User: My target is an acyl-CoA thioester hydrolase from Pseudomonadota, and my binder is an antibody Fv. What is the site like?

Target sequence: MSGPVANFFSWPVRVYWEDTDAGGIVYYANYLKFMERARSEWLRALGIEQGPLQRDHGLMFVVVDAASHFQRPARYGDLLHVSCEIEKWTKVSLTFRQEITRTTEASDRELLVTGTVRVACLDATKFRPRALPDSLVQQMTVSGES

Starting heavy and light chains: VH: EVKLHQSGAELVNPGASVKISCKAPGYSSSGYKTEWVKQRPGHGLEWIGEIDAATGKTNYNEKFKDKATFTADTSSNTAYMQLSSLTSDDSAVYYCAKRQALYWGQGTTVTVSS VL: DIELTQSPSSMYASLGERVTITCKASQDIDYNLNWFQQKPGKSPKTLIYHALKLADGVPSRFSGSGSGQDYSLIISSLEFEDMGIYYCLQHDDYPWTFGGGTKLELK

Co-folded model of the target and the binder:
Amino acid sequence: MSGPVANFFSWPVRVYWEDTDAGGIVYYANYLKFMERARSEWLRALGIEQGPLQRDHGLMFVVVDAASHFQRPARYGDLLHVSCEIEKWTKVSLTFRQEITRTTEASDRELLVTGTVRVACLDATKFRPRALPDSLVQQMTVSGES
Amino acid sequence: EVKLHQSGAELVNPGASVKISCKAPGYSSSGYKTEWVKQRPGHGLEWIGEIDAATGKTNYNEKFKDKATFTADTSSNTAYMQLSSLTSDDSAVYYCAKRQALYWGQGTTVTVSS
Amino acid sequence: DIELTQSPSSMYASLGERVTITCKASQDIDYNLNWFQQKPGKSPKTLIYHALKLADGVPSRFSGSGSGQDYSLIISSLEFEDMGIYYCLQHDDYPWTFGGGTKLELK
Repeated sequence: MSGPVANFFSWPVRVYWEDTDAGGIVYYANYLKFMERARSEWLRALGIEQGPLQRDHGLMFVVVDAASHFQRPARYGDLLHVSCEIEKWTKVSLTFRQEITRTTEASDRELLVTGTVRVACLDATKFRPRALPDSLVQQMTVSGES
Repeated sequence: EVKLHQSGAELVNPGASVKISCKAPGYSSSGYKTEWVKQRPGHGLEWIGEIDAATGKTNYNEKFKDKATFTADTSSNTAYMQLSSLTSDDSAVYYCAKRQALYWGQGTTVTVSS
Repeated sequence: DIELTQSPSSMYASLGERVTITCKASQDIDYNLNWFQQKPGKSPKTLIYHALKLADGVPSRFSGSGSGQDYSLIISSLEFEDMGIYYCLQHDDYPWTFGGGTKLELK
């Protein structure tokens, strides 16, 4: 059960055949998709919908840097947990640390992939960096309040 | 609550080395990065550096680059800090911390005899 | 290195009083700041992270505020167990640095 334990977010992902190569191993680019899902669901859990954000406020989030370190492959049928933790803020961006683990038979979690992903806040019309609005920062940082 | 368990107090001679351990219950709850912090009686706190057990990457405070060495054993969820060439200035309480200093160990007192 | 200046260095306060402790950074640190408490003989306990967010298990009377270079820890109604030393910590840039501490004593 994922939740805001220790002030980070985790999202479950089941590996299906469509996620894998012929050998049943997850194609490496799909880990980036799993990480994106976790970030999207983190925002949704905070009450932030990206469609309305762009449509009504002219704001969008864009990945500007992504780095991954691959320790072990995920396979067909694995239950993965994709974490989402803010590592650093700037005026116009967030850097996420994301970790993909699988639950083993012993109920331990085994690290498969780590990622560092920097996401910029852009003006959707001009496609230029802009500051995160104060209201959005408040939603992202105080959402666990009482 | 995540609990970090550090190795016990050390009484050592000048010039010796000591290795402090920091064990976590598991990486999924505590994360893979470990910070090390020094606190001397009546002084402030100093960040010694960090190790990322997932990648092996280390970052050292320049003040401690020749004093401290970080390692990690991922199979046991344990990070280590070795302090070398000990002097009386190294007598302090040393803490580990995880999740960007959200969780702290109980501290390890190192005393360098005169 | 980023310098953190805490104010006051010590203070006395009464039970039920609102307490504010400040931390000023030598440059913008963009919410990359934690607050923690250390009681005599004990290890640190983090209260606030990312400048504003209350850590799990910390009473709701604690809160954080601020941005840029100027941050505050607020205790809305002081309780007996809040005695101790309070520190800020920035994790915006290496090396990580700490404030000098604020010793809070009951009047």

Model: The site covers several strands, with neighbouring loops and a helix, and mixes charged side chains with hydrophobic ones. All structures and binding effects here are computed predictions, not measurements. Numbering runs sequentially along each chain, and each step is compared with the parent sequence, meaning the best design so far.

User: After swapping heavy Arg99 to Lys and heavy Tyr103 to Met, does binding go down?

Model: Yes, it is predicted to go down. In CDR-H3, Lys99 keeps the salt bridge to target Glu85 but loses arginine's packing against target Phe8. Neither residue at heavy 103 makes steady contact, while light Asp56 gains a contact with target Ala6. Lysine's shorter reach may matter, but the two swaps cannot be separated.

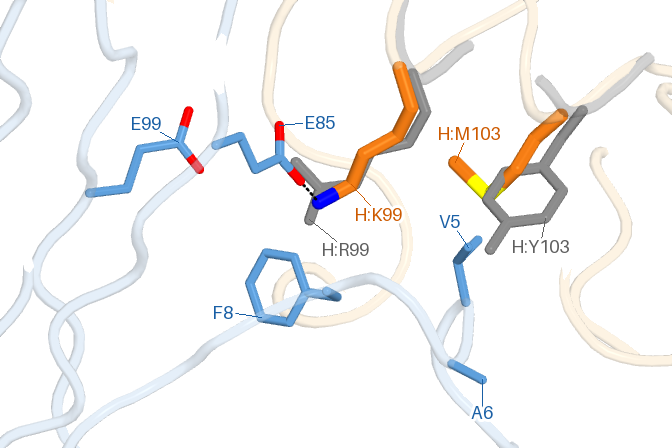
Heavy Arg99 to Lys and Tyr103 to Met, with old side chains gray, new ones orange, and target residues including Phe8 and Glu85 blue. The close-ups each come from a single predicted structure, whose polar contacts are dashed; the discussion ignores those that don't recur across predictions.

User: Is the binder worse than the parent sequence after light Asn32 to Asp?

Model: Yes, it is predicted to bind worse. This CDR-L1 position still rests against target Trp89 and hydrogen-bonds to its backbone, but no longer touches target Lys88. The new charge forms no salt bridge with that lysine, so a neutral amide seems the better fit.

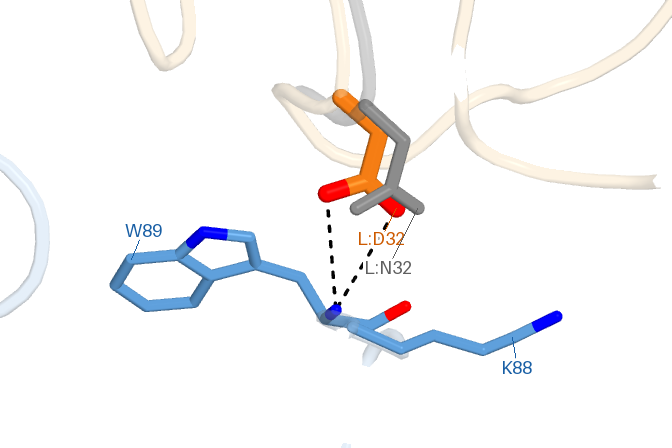
Light Asn32 to Asp, beside target Lys88 and Trp89.

User: How do you rate heavy Tyr32 to Arg?

Model: Very harmful, according to the prediction. The CDR-H1 tyrosine lies against target Glu99 and Leu111, whereas the arginine cannot be placed reliably. Its contacts are therefore unknown, though losing a flat ring against the leucine is a plausible cost.

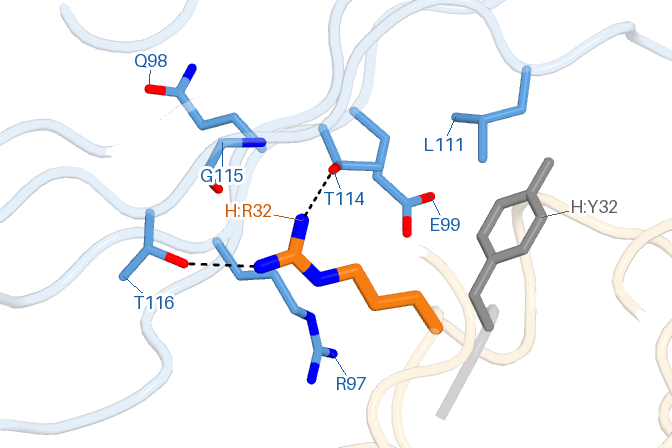
Heavy Tyr32 to Arg, with target Arg97, Glu99 and Leu111.

User: Is light Asp28 to Ala an improvement or a regression?

Model: A predicted improvement, and it enters the parent sequence. Asp28 in CDR-L1 forms a salt bridge with target Lys91. Alanine makes no lasting contact, and light Asp30 loses its bridge to the same lysine too. These losses do not explain the gain, although salt bridges can contribute little when water competes for the charges.

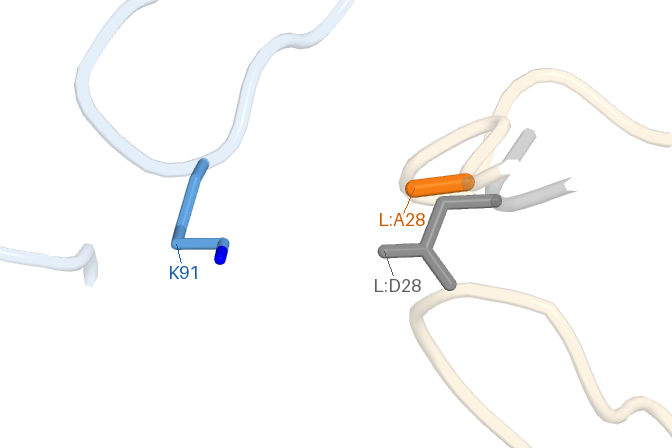
Light Asp28 to Ala, near target Lys91.

User: Does binding drop with heavy Ser28 to Thr and heavy Lys33 to Arg?

Model: No, predicted binding rises, and both CDR-H1 swaps carry forward. Thr28 touches target Arg109 as serine does. Arg33 keeps the salt bridge to target Glu87 and now packs against target Arg97 despite their like charges. Heavy Ser29 also gains contact with target Phe8. The added packing may help, but neither swap can be credited alone.

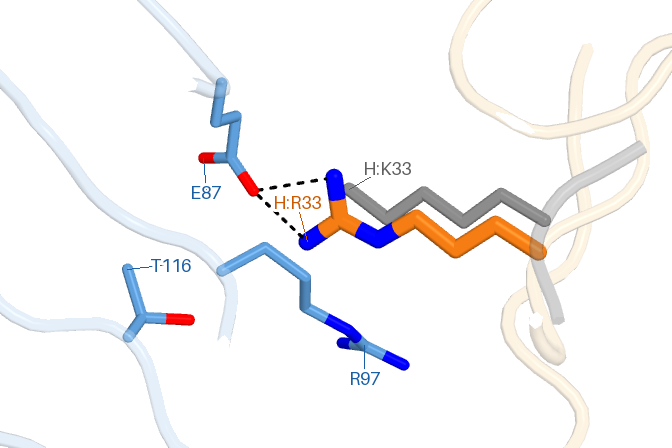
Heavy Lys33 to Arg, with target Glu87 and Arg97.

User: Do heavy Gln100 to Leu and light His91 to Thr make a worse binder?

Model: No, it is predicted to bind better, and both join the parent sequence. In CDR-H3, leucine gives up glutamine's hydrogen bond to the backbone of target Glu87 but still leans on that residue. In CDR-L3, histidine only grazes the same glutamate, and threonine has no steady contact. The hydrogen bond appears dispensable, but the contacts do not reveal the source of the gain.

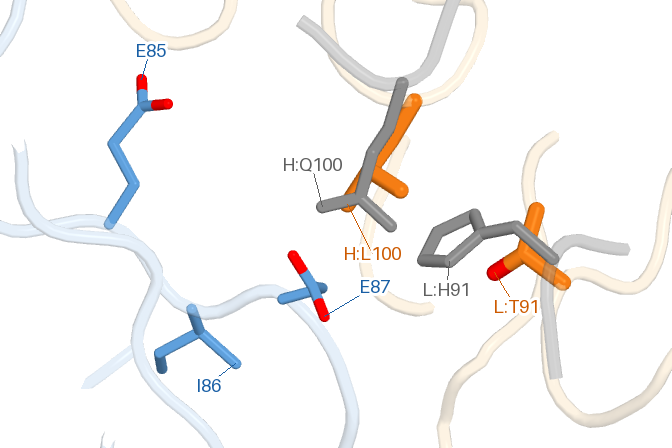
Heavy Gln100 to Leu and light His91 to Thr, with target Glu85, Ile86 and Glu87.

User: What is your rating of heavy Asp52 to Gln with light His50 to Gln?

Model: Strongly harmful to predicted binding. Heavy Gln52, in CDR-H2, loses the salt bridge to target Arg97. Light Gln50, in CDR-L2, keeps the hydrogen bond to the backbone of target Ile86, but loses histidine's packing against target Ile86 and Trp89 and its hydrogen bond to that tryptophan. The missing charge, the missing ring or both could be responsible.

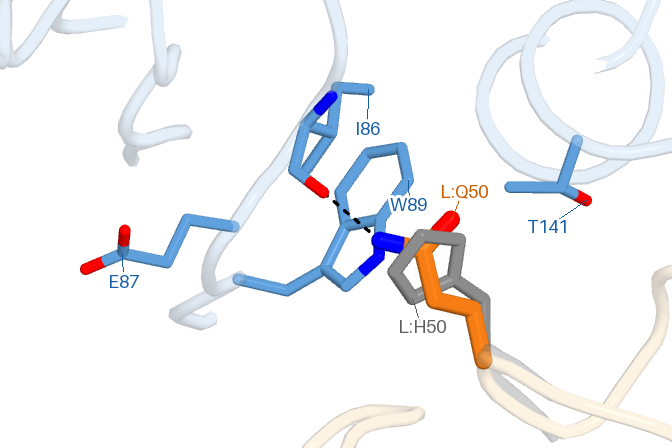
Light His50 to Gln, with target Ile86 and Trp89.

User: Is light Asp56 to Phe a gain or a loss against the parent sequence?

Model: A predicted loss. The CDR-L2 aspartate just brushes target Asn7, while phenylalanine settles against target Ala6 and Asn7 and hydrogen-bonds to the latter through its own backbone. However, heavy Arg99 loses its hydrogen bond to the backbone of target Asn7, which may outweigh the new contacts.

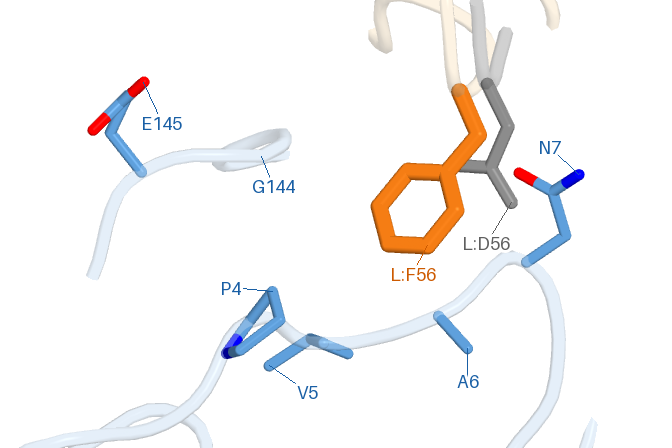
Light Asp56 to Phe, near target Ala6 and Asn7.

User: Does binding fall after light Leu54 to Trp?

Model: Yes, it is expected to fall. The backbone of this CDR-L2 residue switches its hydrogen bond from target Ser143 to target Asn7, and heavy Arg99 stops packing against target Glu85. The bulky ring may shift the fit beyond its own position.

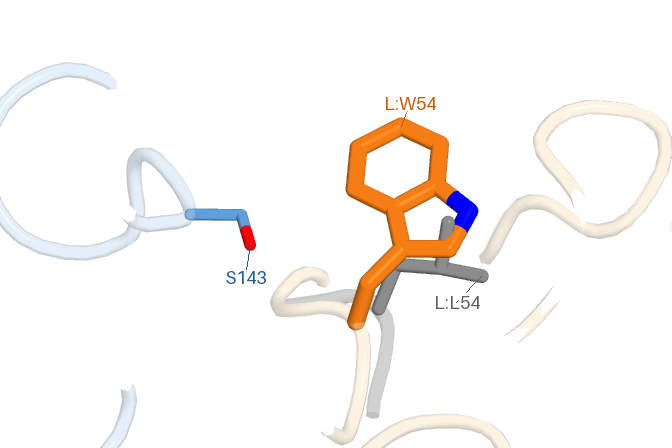
Light Leu54 to Trp, with target Ser143.

User: Is the binder weaker with heavy Arg33 to Lys and heavy Leu102 to Val?

Model: No, it is predicted to bind about the same, so the parent sequence stays. Lys33 keeps the bridge to target Glu87 and packs against target Arg97, while neither residue at heavy 102, in CDR-H3, holds a contact. Either positive side chain seems workable at heavy 33, which cautions against crediting arginine for the earlier gain.

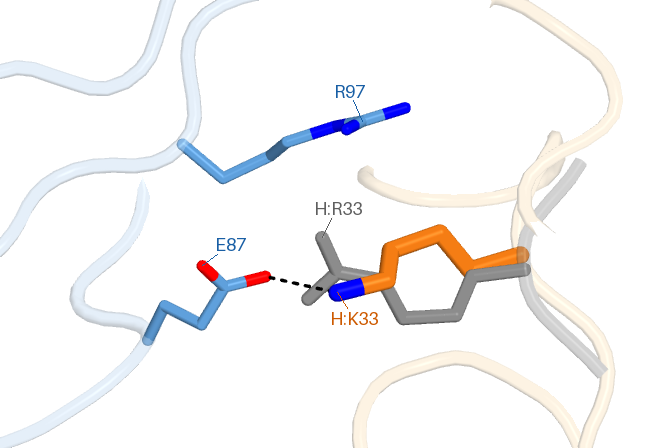
Heavy Arg33 to Lys, with target Glu87 and Arg97.

User: How would you rate light Ile29 to Val with light Asp30 to Gly?

Model: Most likely harmful, going by the prediction. In CDR-L1, Asp30's packing against target Thr90 disappears, and both new residues only skim target Trp89. Light Tyr31 picks up the threonine contact and a backbone-to-backbone hydrogen bond with that tryptophan, but heavy Tyr27 loses contact with target Phe8. Glycine may loosen the loop, though its effect is not isolated.

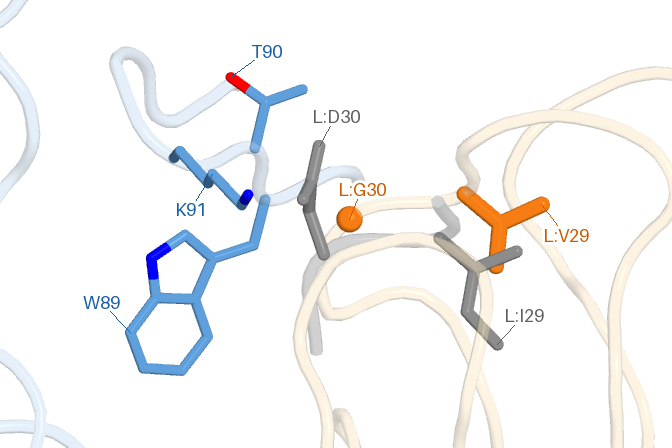
Light Ile29 to Val and Asp30 to Gly, with target Trp89, Thr90 and Lys91.

User: Is heavy Arg99 to Asn an improvement or a regression?

Model: A large predicted regression. Arginine packs against target Glu85, forms a salt bridge with it and hydrogen-bonds to the backbone of target Asn7. Short, neutral asparagine keeps none of this. Light His50 also loses its packing against target Trp89, and light Leu52 shifts from target Thr141 to Gln138. Together with the lysine variant, this suggests that charge matters here, and perhaps reach too.

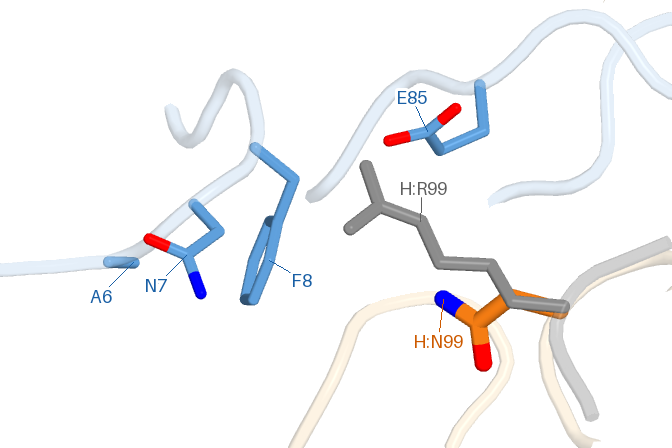
Heavy Arg99 to Asn, with target Asn7, Phe8 and Glu85.

User: After light Leu52 to Ile and light Asp92 to Glu, does binding go down?

Model: Yes, computed binding goes down. In CDR-L2, Ile52 keeps leucine's contact with target Thr141 and adds Val137 and Gln138 on the target helix. In CDR-L3, Glu92 retains the hydrogen bond from its backbone to target Lys88. The contacts leave the decline unexplained.

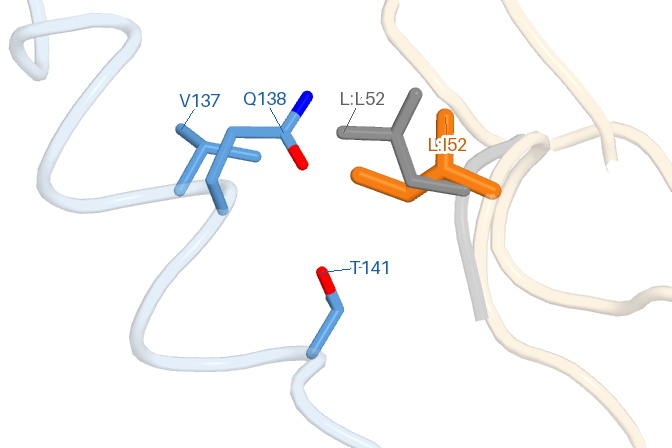
Light Leu52 to Ile, with target Val137, Gln138 and Thr141.

User: With light Asp30 to Gly and light Tyr94 to Thr, is it worse than the parent sequence?

Model: Yes, it is predicted to bind worse. Gly30 has only glancing contact with target Trp89 and Thr90, and neither residue at light 94, in CDR-L3, steadily touches the target. Light Tyr31 gains the same contacts as in the earlier glycine step, while packing is lost between heavy Tyr27 and target Phe8 and between heavy Arg99 and target Glu85. Glycine is the shared suspect, although it never appears alone.

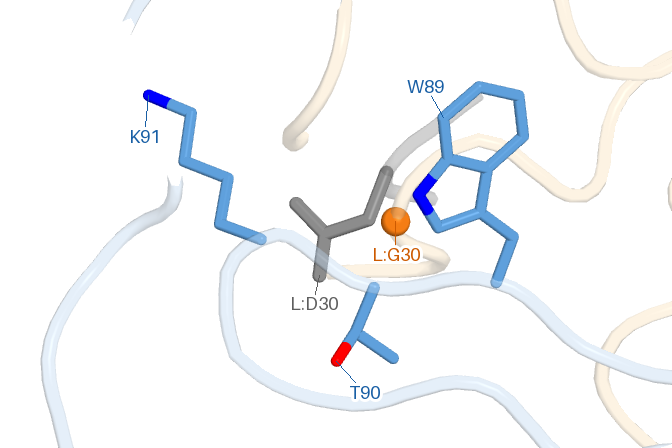
Light Asp30 to Gly, with target Trp89, Thr90 and Lys91.

User: Which design is best overall?

Model: It carries heavy Ser28 to Thr, Lys33 to Arg and Gln100 to Leu, plus light Asp28 to Ala and His91 to Thr. It is predicted to bind far better than the start, and its interface is modelled with confidence.

Final heavy and light chains: VH: EVKLHQSGAELVNPGASVKISCKAPGYTSSGYRTEWVKQRPGHGLEWIGEIDAATGKTNYNEKFKDKATFTADTSSNTAYMQLSSLTSDDSAVYYCAKRLALYWGQGTTVTVSS VL: DIELTQSPSSMYASLGERVTITCKASQAIDYNLNWFQQKPGKSPKTLIYHALKLADGVPSRFSGSGSGQDYSLIISSLEFEDMGIYYCLQTDDYPWTFGGGTKLELK

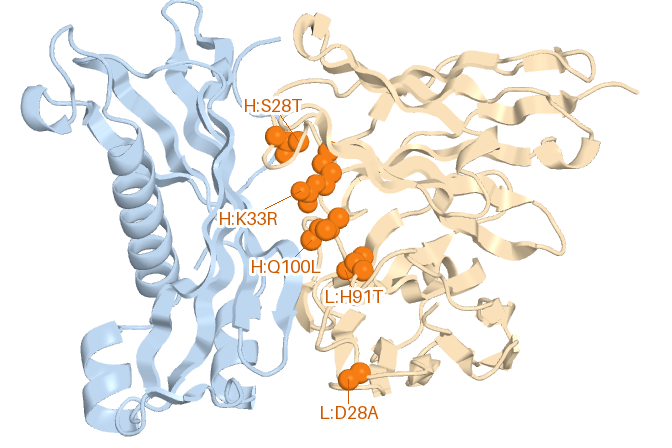
The whole final complex, with the target pale blue, the binder pale orange and side chains that differ from the start as orange spheres.

User: What does this target want from a binder?

Model: The predictions favor complementary charges along the target's strands: arginine at heavy 99 for target Glu85, arginine or lysine at heavy 33 for target Glu87, and probably aspartate at heavy 52 for target Arg97. They also favor tyrosine at heavy 32 against target Leu111, neutral asparagine at light 32 beside target Lys88 and Trp89, and probably histidine at light 50 against target Ile86 and Trp89. Alanine is preferred to aspartate at light 28, while heavy Thr28, heavy Leu100 and light Thr91 have support only from paired swaps.

They argue against a short, neutral residue at heavy 99, arginine at heavy 32, an acid at light 32, bulky aromatics at light 54 and 56, and probably glycine at light 30. Extra contacts alone do not ensure better predicted binding, especially when heavy Arg99 loses some of its own.